Designing an antibody Fv against an SRPBCC family protein

The target was an SRPBCC family protein from Aquimarina algiphila.

Target sequence (residues cited without a prefix): MISIKQTFYLDHNIKDVYEFVNDPVNEVSWVSSVKKVEQMVDDQLRLQYDFLGRKETFVMQISTEAFHLRNYKSVEGAFPMKGQQSFESIKNGKATKFDWYFEMDPGKYFGLIPLMIIKKATEKVMKKDGTNLNKLISQSMMSV

Starting Fv (heavy chain H: and light chain L:, each numbered sequentially): VH: QVQLQESGPGLVKPSQTLSLTCTVSAYDSNRFHFLNWIRQHPGKGLEWIGYIGDLGSANYNPSLKSRVTISRDTSKNQFSLKLSSVTAADTAVYYCARGLTISRLDSWGQGTTLTVSS VL: DIQMTQSPSSLSASVGDRVTITCRASQNVGYYLAWYQQKPGKVPKPLIYSISNLESGVPSRFSGSGSGTDFTLTISSLQPEDVATYFCHQSYDNSYTFGAGTKLELK

Here is the predicted structure of the unmutated complex.
């Protein structure tokens, strides 16, 4: 069992952050382990992950409270995973506190690799992805 | 509206294991439920014991970590606390509480008193 | 382990007074600072989250402020129903900590 909690302070209002993160088109651009996204019916996404040389397809059920929470859970895939992205307005509406919580129960999926090694690698990737959000959101606004 | 109810033995002898259960009503499997145990010693403040996430990842107060286990039974919408090797210092009101986010404790049970006495 | 130091430990004030309760964290907790209210004989109830955001149904006379390590709960005009013990709470790390509480009484 692995759990990760990370916080990012983003220099964008909550609407811009929430809409960027919640748009399936953007999943491939900011979540580096996700290589392909297909939007399905009933608020589900089919995601192709590539992490540590392992490729897996997951189907995620998405549940949101607009501008506040984006919850996701695997309904198909190699092992259970579940996460929460939460959004809070700070600095009088000029910035966003973005919290990313993630759990996975990989069992023996990673074989002989200790789960603490997998956790640290996952933490590093998530930290990089979330840190890049500031820039990616700014870039998306410029190209429109 | 989630509701939480603690249940337990009320009285435990020193050196035994305390075991408490919290039943969670109105559980929504599409939301996150960060399920916490908190205790309040007589006439004193609140002490966080730990939480468990939806897939069973537990996080504990470092001062209690060697004696504490929090677990879930999703088939019964329950989670439990086990605290080993209890002493009189573990006498407290024990609360379960739910956070929709990791940073908030938005719903609390009524609490159950646990006394450690010989 | 992040320690939360509240002051004062107890306080008496009159109806209409401005009340200030402080909380100091042993290290920077970012926006992971909350306040809880526990009225006599009742369970704790959320009051403020993320330093300054009021929970639903909390009267506007309550406010939270601060940053980094130093935080303040303010009641702009004390009412009789505000008699309670107030706890700050940090959730920055996997080591969640409450302050020892501030008991607020009427004069």
């Amino acid at each position: 069992m692995i759990s990760i909690k990370q916080t990012f302070y983003l220099d964008h209002n909550i609407k811009d952050v929430y809409e960027f993160v919640n748009d399936p088109v953007n999943e491939v651009s900011w979540v580096s382990s996700v290589k392909k996204v297909e939007q399905m019916v009933d608020d589900q996404l089919r995601l192709q992950y590539d992490f540590l040389g392992r490729k897996e397809t997951f189907v995620m059920q998405i549940s949101t409270e607009a501008f506040h929470l984006r919850n996701y859970k695997s309904v198909e895939g190699a092992f259970p995973m579940k996460g929460q992205q939460s959004f809070e307005s700070i600095k009088n509406g000029k910035a966003t506190k973005f919290d990313w919580y993630f759990e996975m129960d990989p069992g023996k999926y990673f074989g002989l690799i200790p789960l603490m090694i997998i956790k640290k690698a996952t933490e590093k990737v998530m930290k990089k992805d979330g840190t890049n959000l500031n820039k990616l959101i700014s870039q998306s606004m410029m190209s429109v | 509206q989630v509701q939480l109810q603690e249940s337990g033995p009320g009285l435990v002898k020193p050196s035994q294991t305390l075991s408490l259960t919290c039943t969670v009503s109105a559980y929504d499997s599409n939301r996150f439920h960060f399920l916490n145990w908190i205790r309040q010693h007589p006439g004193k403040g609140l002490e966080w014991i730990g939480y468990i996430g939806d897939l069973g990842s537990a996080n504990y107060n470092p001062s209690l970590k060697s004696r504490v286990t929090i677990s879930r039974d999703t088939s019964k919408n329950q989670f439990s606390l086990k605290l080993s090797s209890v002493t009189a210092a573990d006498t407290a009101v024990y609360y379960c509480a739910r956070g929709l986010t990791i940073s908030r404790l938005d719903s609390w049970g009524q609490g159950t008193t646990l006394t450690v006495s010989s | 382990d992040i320690q939360m130091t509240q002051s004062p430990s107890s306080l008496s004030a009159s109806v209409g007074d401005r009340v200030t309760i402080t909380c100091r964290a042993s290290q920077n907790v970012g926006y992971y600072l909350a306040w809880y209210q526990q009225k006599p004989g009742k369970v704790p109830k959320p009051l403020i989250y993320s330093i300054s955001n009021l929970e639903s149904g909390v009267p506007s006379r309550f406010s939270g402020s601060g940053s980094g390590t130093d935080f303040t709960l303010t009641i702009s005009s004390l009412q009789p129903e505000d008699v309670a013990t107030y706890f700050c709470h940090q959730s920055y790390d996997n080591s969640y900590t409450f302050g020892a509480g501030t008991k607020l009484e009427l004069k």

All structures and binding changes described here were predicted by computation, and none was observed in an experiment.

Round 1. H:L100V/H:I102L changed two residues in CDR-H3 of the starting Fv. H:L100 made a backbone hydrogen bond with target Q84, and H:I102 lay against K5 and Y101. The pair was predicted to be helpful and became the working design. Both new residues kept those contacts, while H:S57 lost a backbone hydrogen bond with E103. The contacts did not explain the gain, and neither swap could be credited alone.

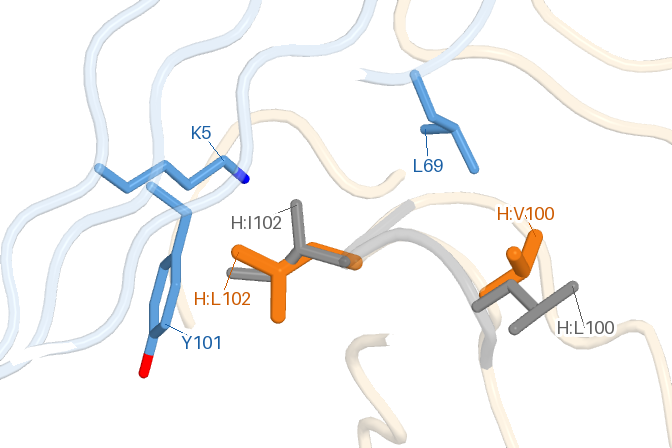
H:L100V/H:I102L near K5, L69 and Y101, with old side chains in gray, new ones in orange and target residues in blue. Only one of the repeated predictions is pictured each time, with dashes for its possible hydrogen bonds; the text follows the consensus of the predictions, so the two can differ.

Round 2. H:R31H/L:Y31M/L:Y96W spanned three loops. In CDR-H1, H:R31 formed a salt bridge with E65 and a backbone hydrogen bond with K82. In CDR-L1, L:Y31 rested on Y9, I90 and K97, and in CDR-L3, L:Y96 hydrogen-bonded to K5. The variant underperformed in silico and was dropped. Histidine kept only a hydrogen bond to E65, methionine lost I90, and tryptophan found no stable partner. These losses probably outweighed a new hydrogen bond from H:S103 to K97.

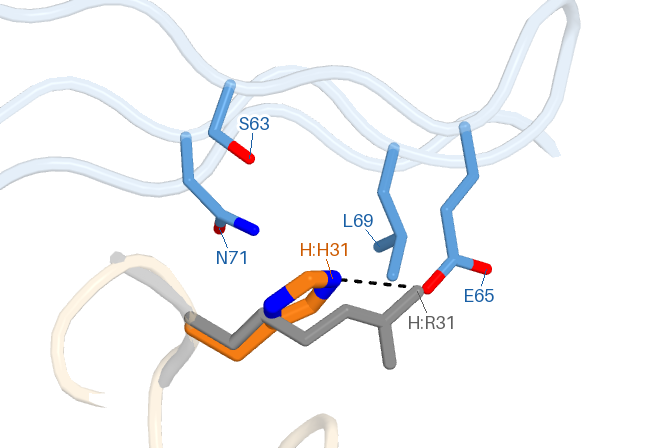
H:R31H with target S63, E65, L69 and N71.

Round 3. H:D54N replaced a CDR-H2 aspartate that lay against K82, formed a salt bridge with it and made a backbone hydrogen bond with E103. This swap was predicted to destabilize the complex severely and was rejected. No reliable binding mode emerged. Asparagine is nearly the same size as aspartate but neutral, so the charge pairing with K82 was probably what mattered.

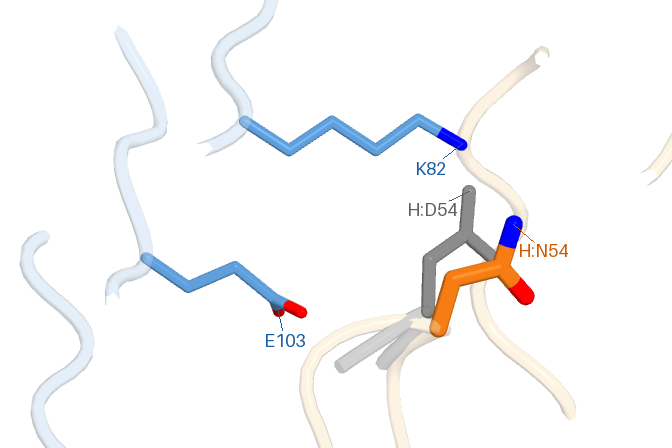
H:D54N with target K82 and E103.

Round 4. H:L102G removed the CDR-H3 side chain that sat against K5 and Y101. The change was expected to hurt badly, so leucine stayed. The variant could not be placed on the target with confidence. Glycine offers no nonpolar surface to the lysine's carbon chain or the tyrosine ring, and it may also have loosened the loop.

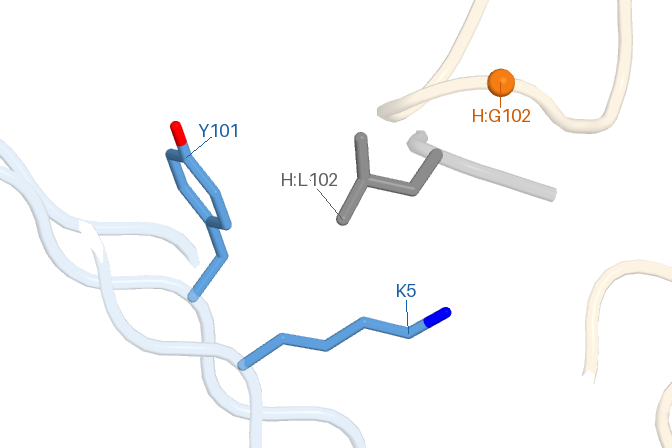
H:L102G with target K5 and Y101.

Round 5. H:R31F put an aromatic ring in place of the arginine that paired with E65 and made a backbone bond with K82. It outperformed the working design in silico and was carried forward. Phenylalanine spread over S63, T64, E65, L69 and N71. H:F32 gained a backbone hydrogen bond with N71, and H:S57 regained its bond with E103. Covering this patch of strand surface was apparently worth more than the salt bridge, a plausible trade because water competes strongly with exposed charge pairs.

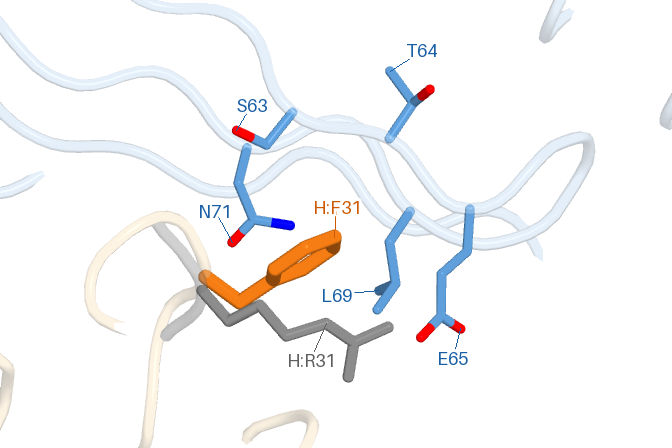
H:R31F with target S63, T64, E65, L69 and N71.

Round 6. H:F31E/H:S57T altered that phenylalanine and a CDR-H2 serine, which touched M1 and hydrogen-bonded to S3 and E103. The combination was predicted to be very harmful and was discarded. Its position on the target was uncertain. Glutamate would remove the ring's packing and bring a negative charge near E65, a likely cause, although the effect of threonine was not separated out.

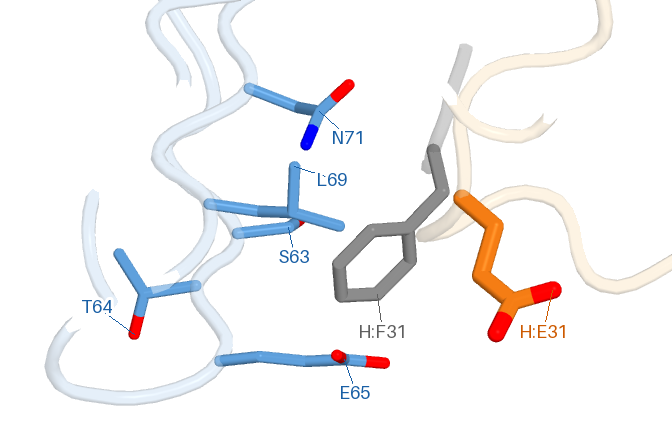
H:F31E with target S63, T64, E65, L69 and N71.

Round 7. L:Y32W enlarged a CDR-L1 tyrosine that lay on T7 and K97 and hydrogen-bonded to T7 and D99. The variant underperformed in silico by a wide margin and was not kept. No trustworthy complex was obtained, so there were no contacts to explain the result. Tryptophan is bulkier and lacks the hydroxyl, which may have been hard to accommodate with the rest of the Fv as it then stood.

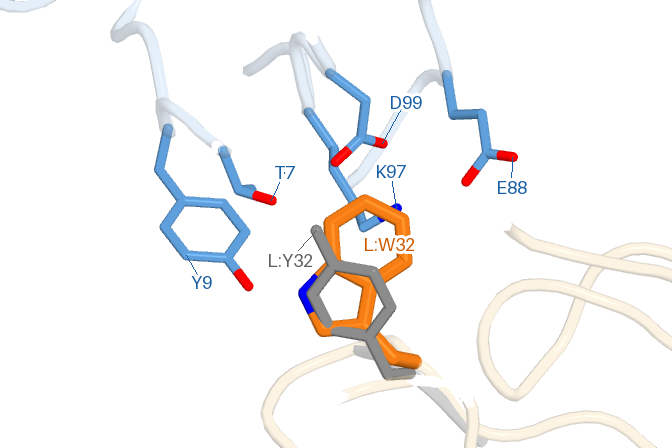
L:Y32W with target T7, Y9, E88, K97 and D99.

Round 8. H:S29W/H:L55K/H:S57H introduced larger residues into CDR-H1 and CDR-H2. H:S29 made a backbone hydrogen bond with K82. H:L55 nestled among M1, P80, M81, K82, E103 and M104, with a backbone bond to E103, and H:S57 touched M1, S3 and E103. Together the swaps were predicted to destabilize the complex greatly, and the working design stood. The binding mode was unresolved. A lysine in a largely nonpolar site beside K82 was one plausible problem, and crowding at the two serine positions was another.

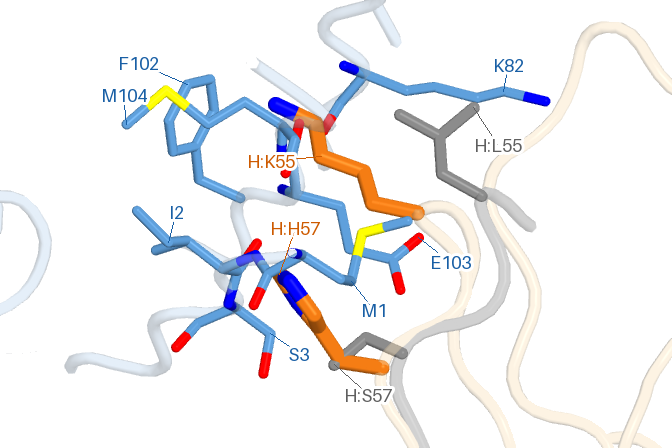
H:L55K/H:S57H with target M1, S3, K82, E103 and M104.

Round 9. H:V100L/L:G30N restored the original leucine in CDR-H3 and added a side chain in CDR-L1. The valine had a backbone bond with Q84, and the glycine only grazed Y9. The pair was predicted to be harmless but offered no advantage, so it was not adopted. Leucine kept the Q84 bond and reached L69, asparagine still only brushed Y9, and H:F31 gained a backbone bond with K82. These additions seemed to be worth little in this setting.

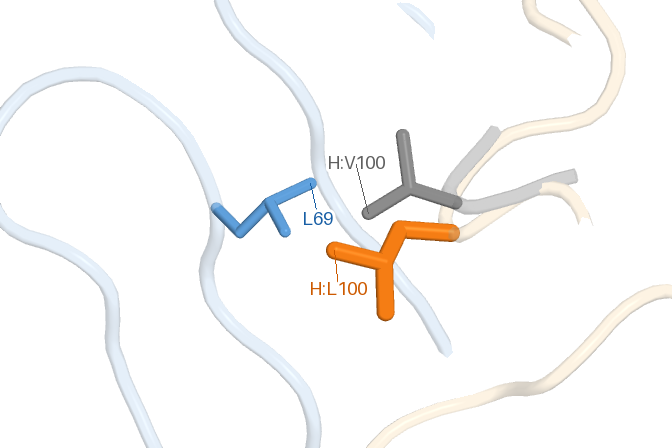
H:V100L with target L69.

Round 10. H:F32Y/H:L55R/L:Y49E changed three packing residues. H:F32, in CDR-H1, covered K82, G83, Q84, Y101 and E103 and had a backbone bond with N71. H:L55 occupied the site around P80 and M104, and the framework residue L:Y49 leaned on E88. The set was expected to hurt substantially and was abandoned. No dependable placement was found. Arginine in the leucine's site, glutamate beside E88 or a poorly accommodated tyrosine hydroxyl could each have contributed.

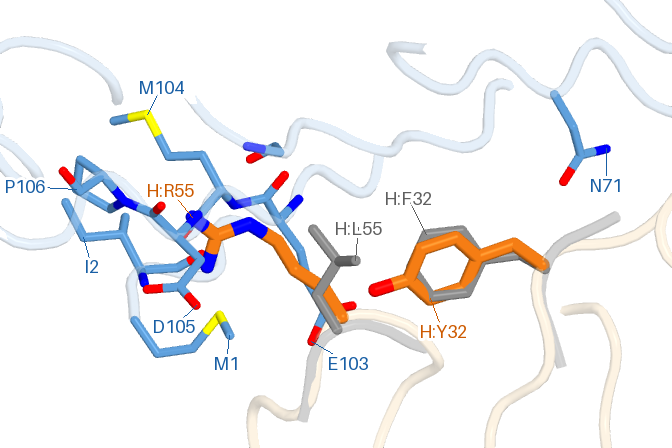
H:F32Y/H:L55R with target M1, N71, P80, E103 and M104.

Round 11. L:G30I gave a branched, nonpolar side chain to the glycine that skimmed Y9. It was expected neither to help nor to hurt, and glycine was retained. Isoleucine did pack against Y9, while H:F31 gained a backbone bond with K82 and H:S57 lost its bond with E103. Since asparagine had also been tolerated, this position probably lay at the rim of the interface, where extra contact counted for little.

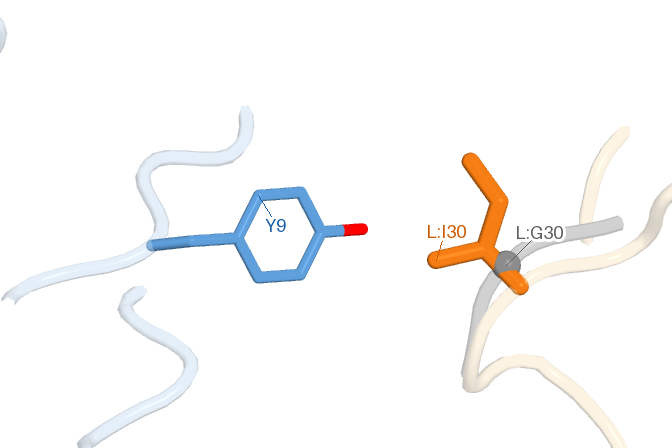
L:G30I with target Y9.

Round 12. H:F32I/H:V100L/L:Y32W combined a new swap with two seen earlier. H:F32 covered K82, G83, Q84, Y101 and E103, H:V100 had its backbone bond with Q84, and L:Y32 engaged T7, K97 and D99. The trio was predicted to stabilize the complex and became the working design. Isoleucine kept K82, G83, Y101 and the backbone bond with N71, but gave up Q84 and E103. H:L100 and its neighbor H:T101 both reached L69. Tryptophan lay across K5, T7, K97 and D99, keeping the hydrogen bond to T7 but not the one to D99. Elsewhere, hydrogen bonds formed from H:S103 to E88 and from L:Y31 to Y9, while those from H:S29 to K82, H:N30 to K73 and H:S57 to E103 disappeared. L:Y32W alone had been very harmful in silico, so the swaps apparently depended on one another. Perhaps the smaller isoleucine let the Fv settle in a way that suited the tryptophan.

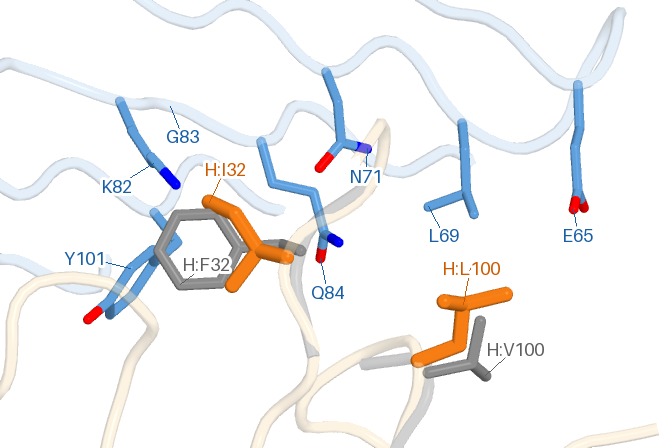
H:F32I/H:V100L with target L69, N71, K82, G83, Q84 and Y101.

Round 13. H:F34L/H:L100R/H:T101S altered the CDR-H1 ring that met target Y101 and both CDR-H3 residues on L69. A large destabilization was predicted, and the swaps were set aside. The model gave no credible arrangement of the complex. Losing an aromatic contact, placing a charge against L69 and removing threonine's methyl group may all have weakened nonpolar packing, in unknown shares.

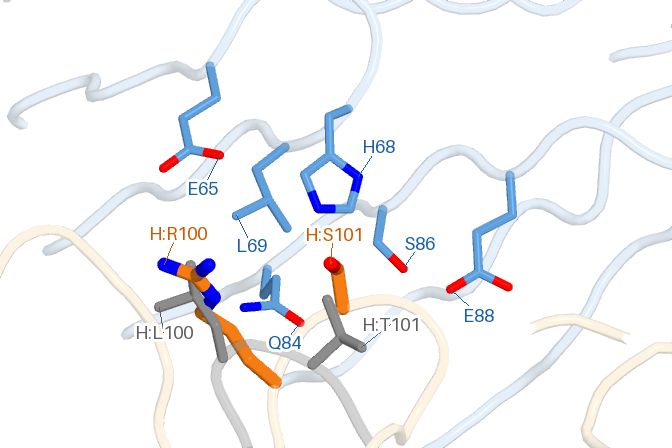
H:L100R/H:T101S with target E65, L69, Q84, S86 and E88.

Round 14. H:F34Y/H:L102E added a hydroxyl to the ring on Y101 and made the leucine on K5 acidic. This variant fell far short of the working design in silico and went no further. It had no well-defined binding mode. Glutamate might seem a natural partner for K5, but this result and round 4 together suggested that the position needed nonpolar bulk. The tyrosine could also have been responsible.

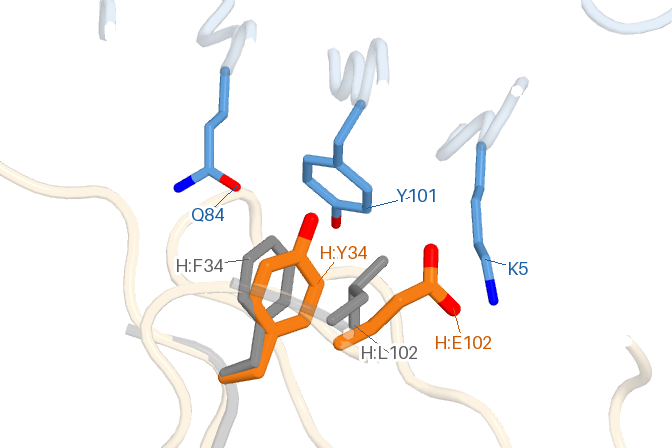
H:F34Y/H:L102E with target K5, Q84 and Y101.

Round 15. H:F31E, this time alone, replaced the ring covering S63, T64, E65, L69 and N71. It was predicted to be strongly harmful, and phenylalanine remained. The Fv moved to a different position, where the glutamate made no lasting contact with the target. Lost packing and repulsion from E65 were the likely reasons, and they could also have accounted for round 6.

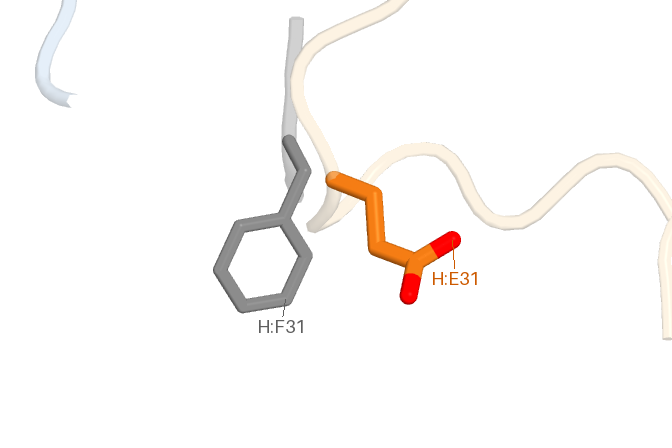
H:F31E, with no target residue near enough to be drawn.

Round 16. H:I32N/H:L55S made two nonpolar residues polar. H:I32 sat on K82, G83 and Y101, and H:L55 on P80, M81, K82, E103 and M104. The swaps were expected to hurt a great deal and were not taken up. The Fv bound differently in the model, with asparagine against K5 and Y101, and serine touching D99 and hydrogen-bonding to S86. The two original side chains had probably helped anchor the heavy chain around K82.

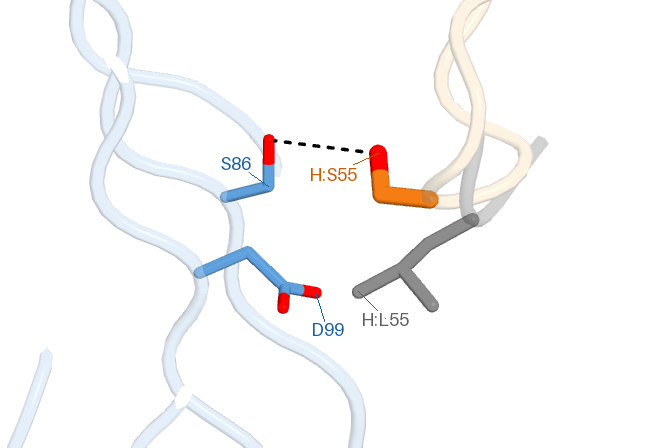
H:L55S with target S86 and D99.

Round 17. H:S29Y/L:Y31F/L:N53A changed three hydrogen-bonding residues. H:S29 made a backbone bond with K73. L:Y31 made one with Y9 and rested on Y9, I90 and K97, while L:N53, in CDR-L2, bonded to the backbone of S89. The variant was predicted to be very harmful, leaving the working design unchanged. It could not be positioned reliably. Added bulk at H:29, the missing hydroxyl at L:31 and the lost amide at L:53 were all possible causes.

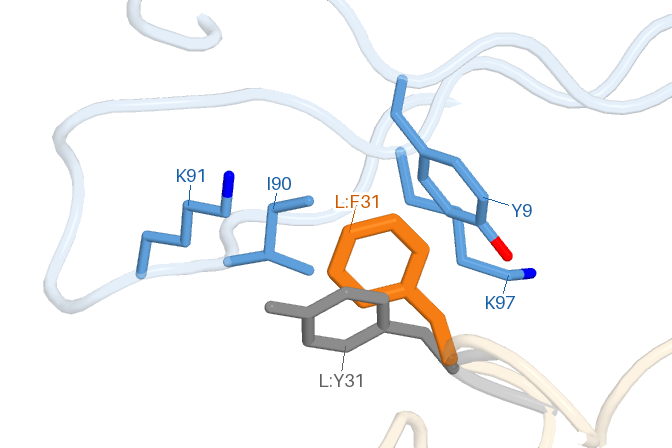
L:Y31F with target Y9, I90, K91 and K97.

The best design overall came from round 12. It differed from the start by H:R31F/H:F32I/H:I102L/L:Y32W, since H:100 had returned to leucine. It far outperformed the starting Fv in silico, and its interface was predicted with confidence.

Final Fv: VH: QVQLQESGPGLVKPSQTLSLTCTVSAYDSNFIHFLNWIRQHPGKGLEWIGYIGDLGSANYNPSLKSRVTISRDTSKNQFSLKLSSVTAADTAVYYCARGLTLSRLDSWGQGTTLTVSS VL: DIQMTQSPSSLSASVGDRVTITCRASQNVGYWLAWYQQKPGKVPKPLIYSISNLESGVPSRFSGSGSGTDFTLTISSLQPEDVATYFCHQSYDNSYTFGAGTKLELK

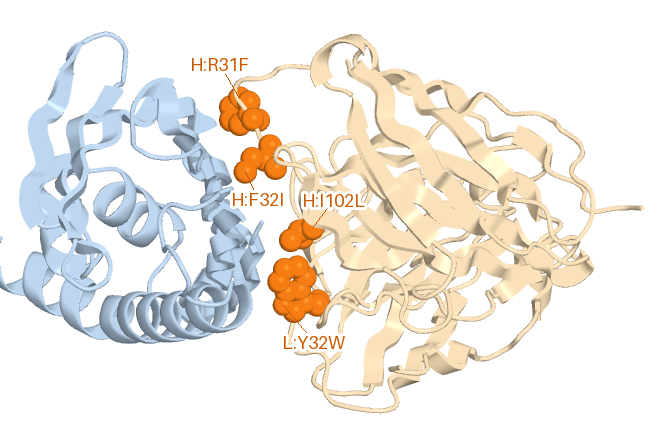
The whole final complex, with the target in pale blue, the binder in pale orange and side chains that differ from the start as orange spheres.

For this target, the predictions favored nonpolar side chains laid across its strands, supported by a key salt bridge. Single swaps gave the clearest guidance: an aromatic ring at H:31 over S63 to E65, L69 and N71, a negative charge at H:54 for K82, and an aliphatic side chain at H:102 against K5. Evidence from combined swaps was less direct, but favored leucine at H:55 near P80 and M104, nonpolar residues at H:32 and H:34 against Y101, and leucine or valine at H:100. On the light chain, the preferred design had tyrosine at L:31 on Y9, I90 and K97, and tryptophan at L:32 over T7, though that tryptophan was favored only alongside H:F32I/H:V100L. L:30 made little difference.

The predictions argued against an acid at H:31, a neutral amide at H:54 and glycine at H:102. More tentatively, they disfavored charged or small polar residues at H:55, charges at H:100 or H:102, and bulky aromatics at H:29.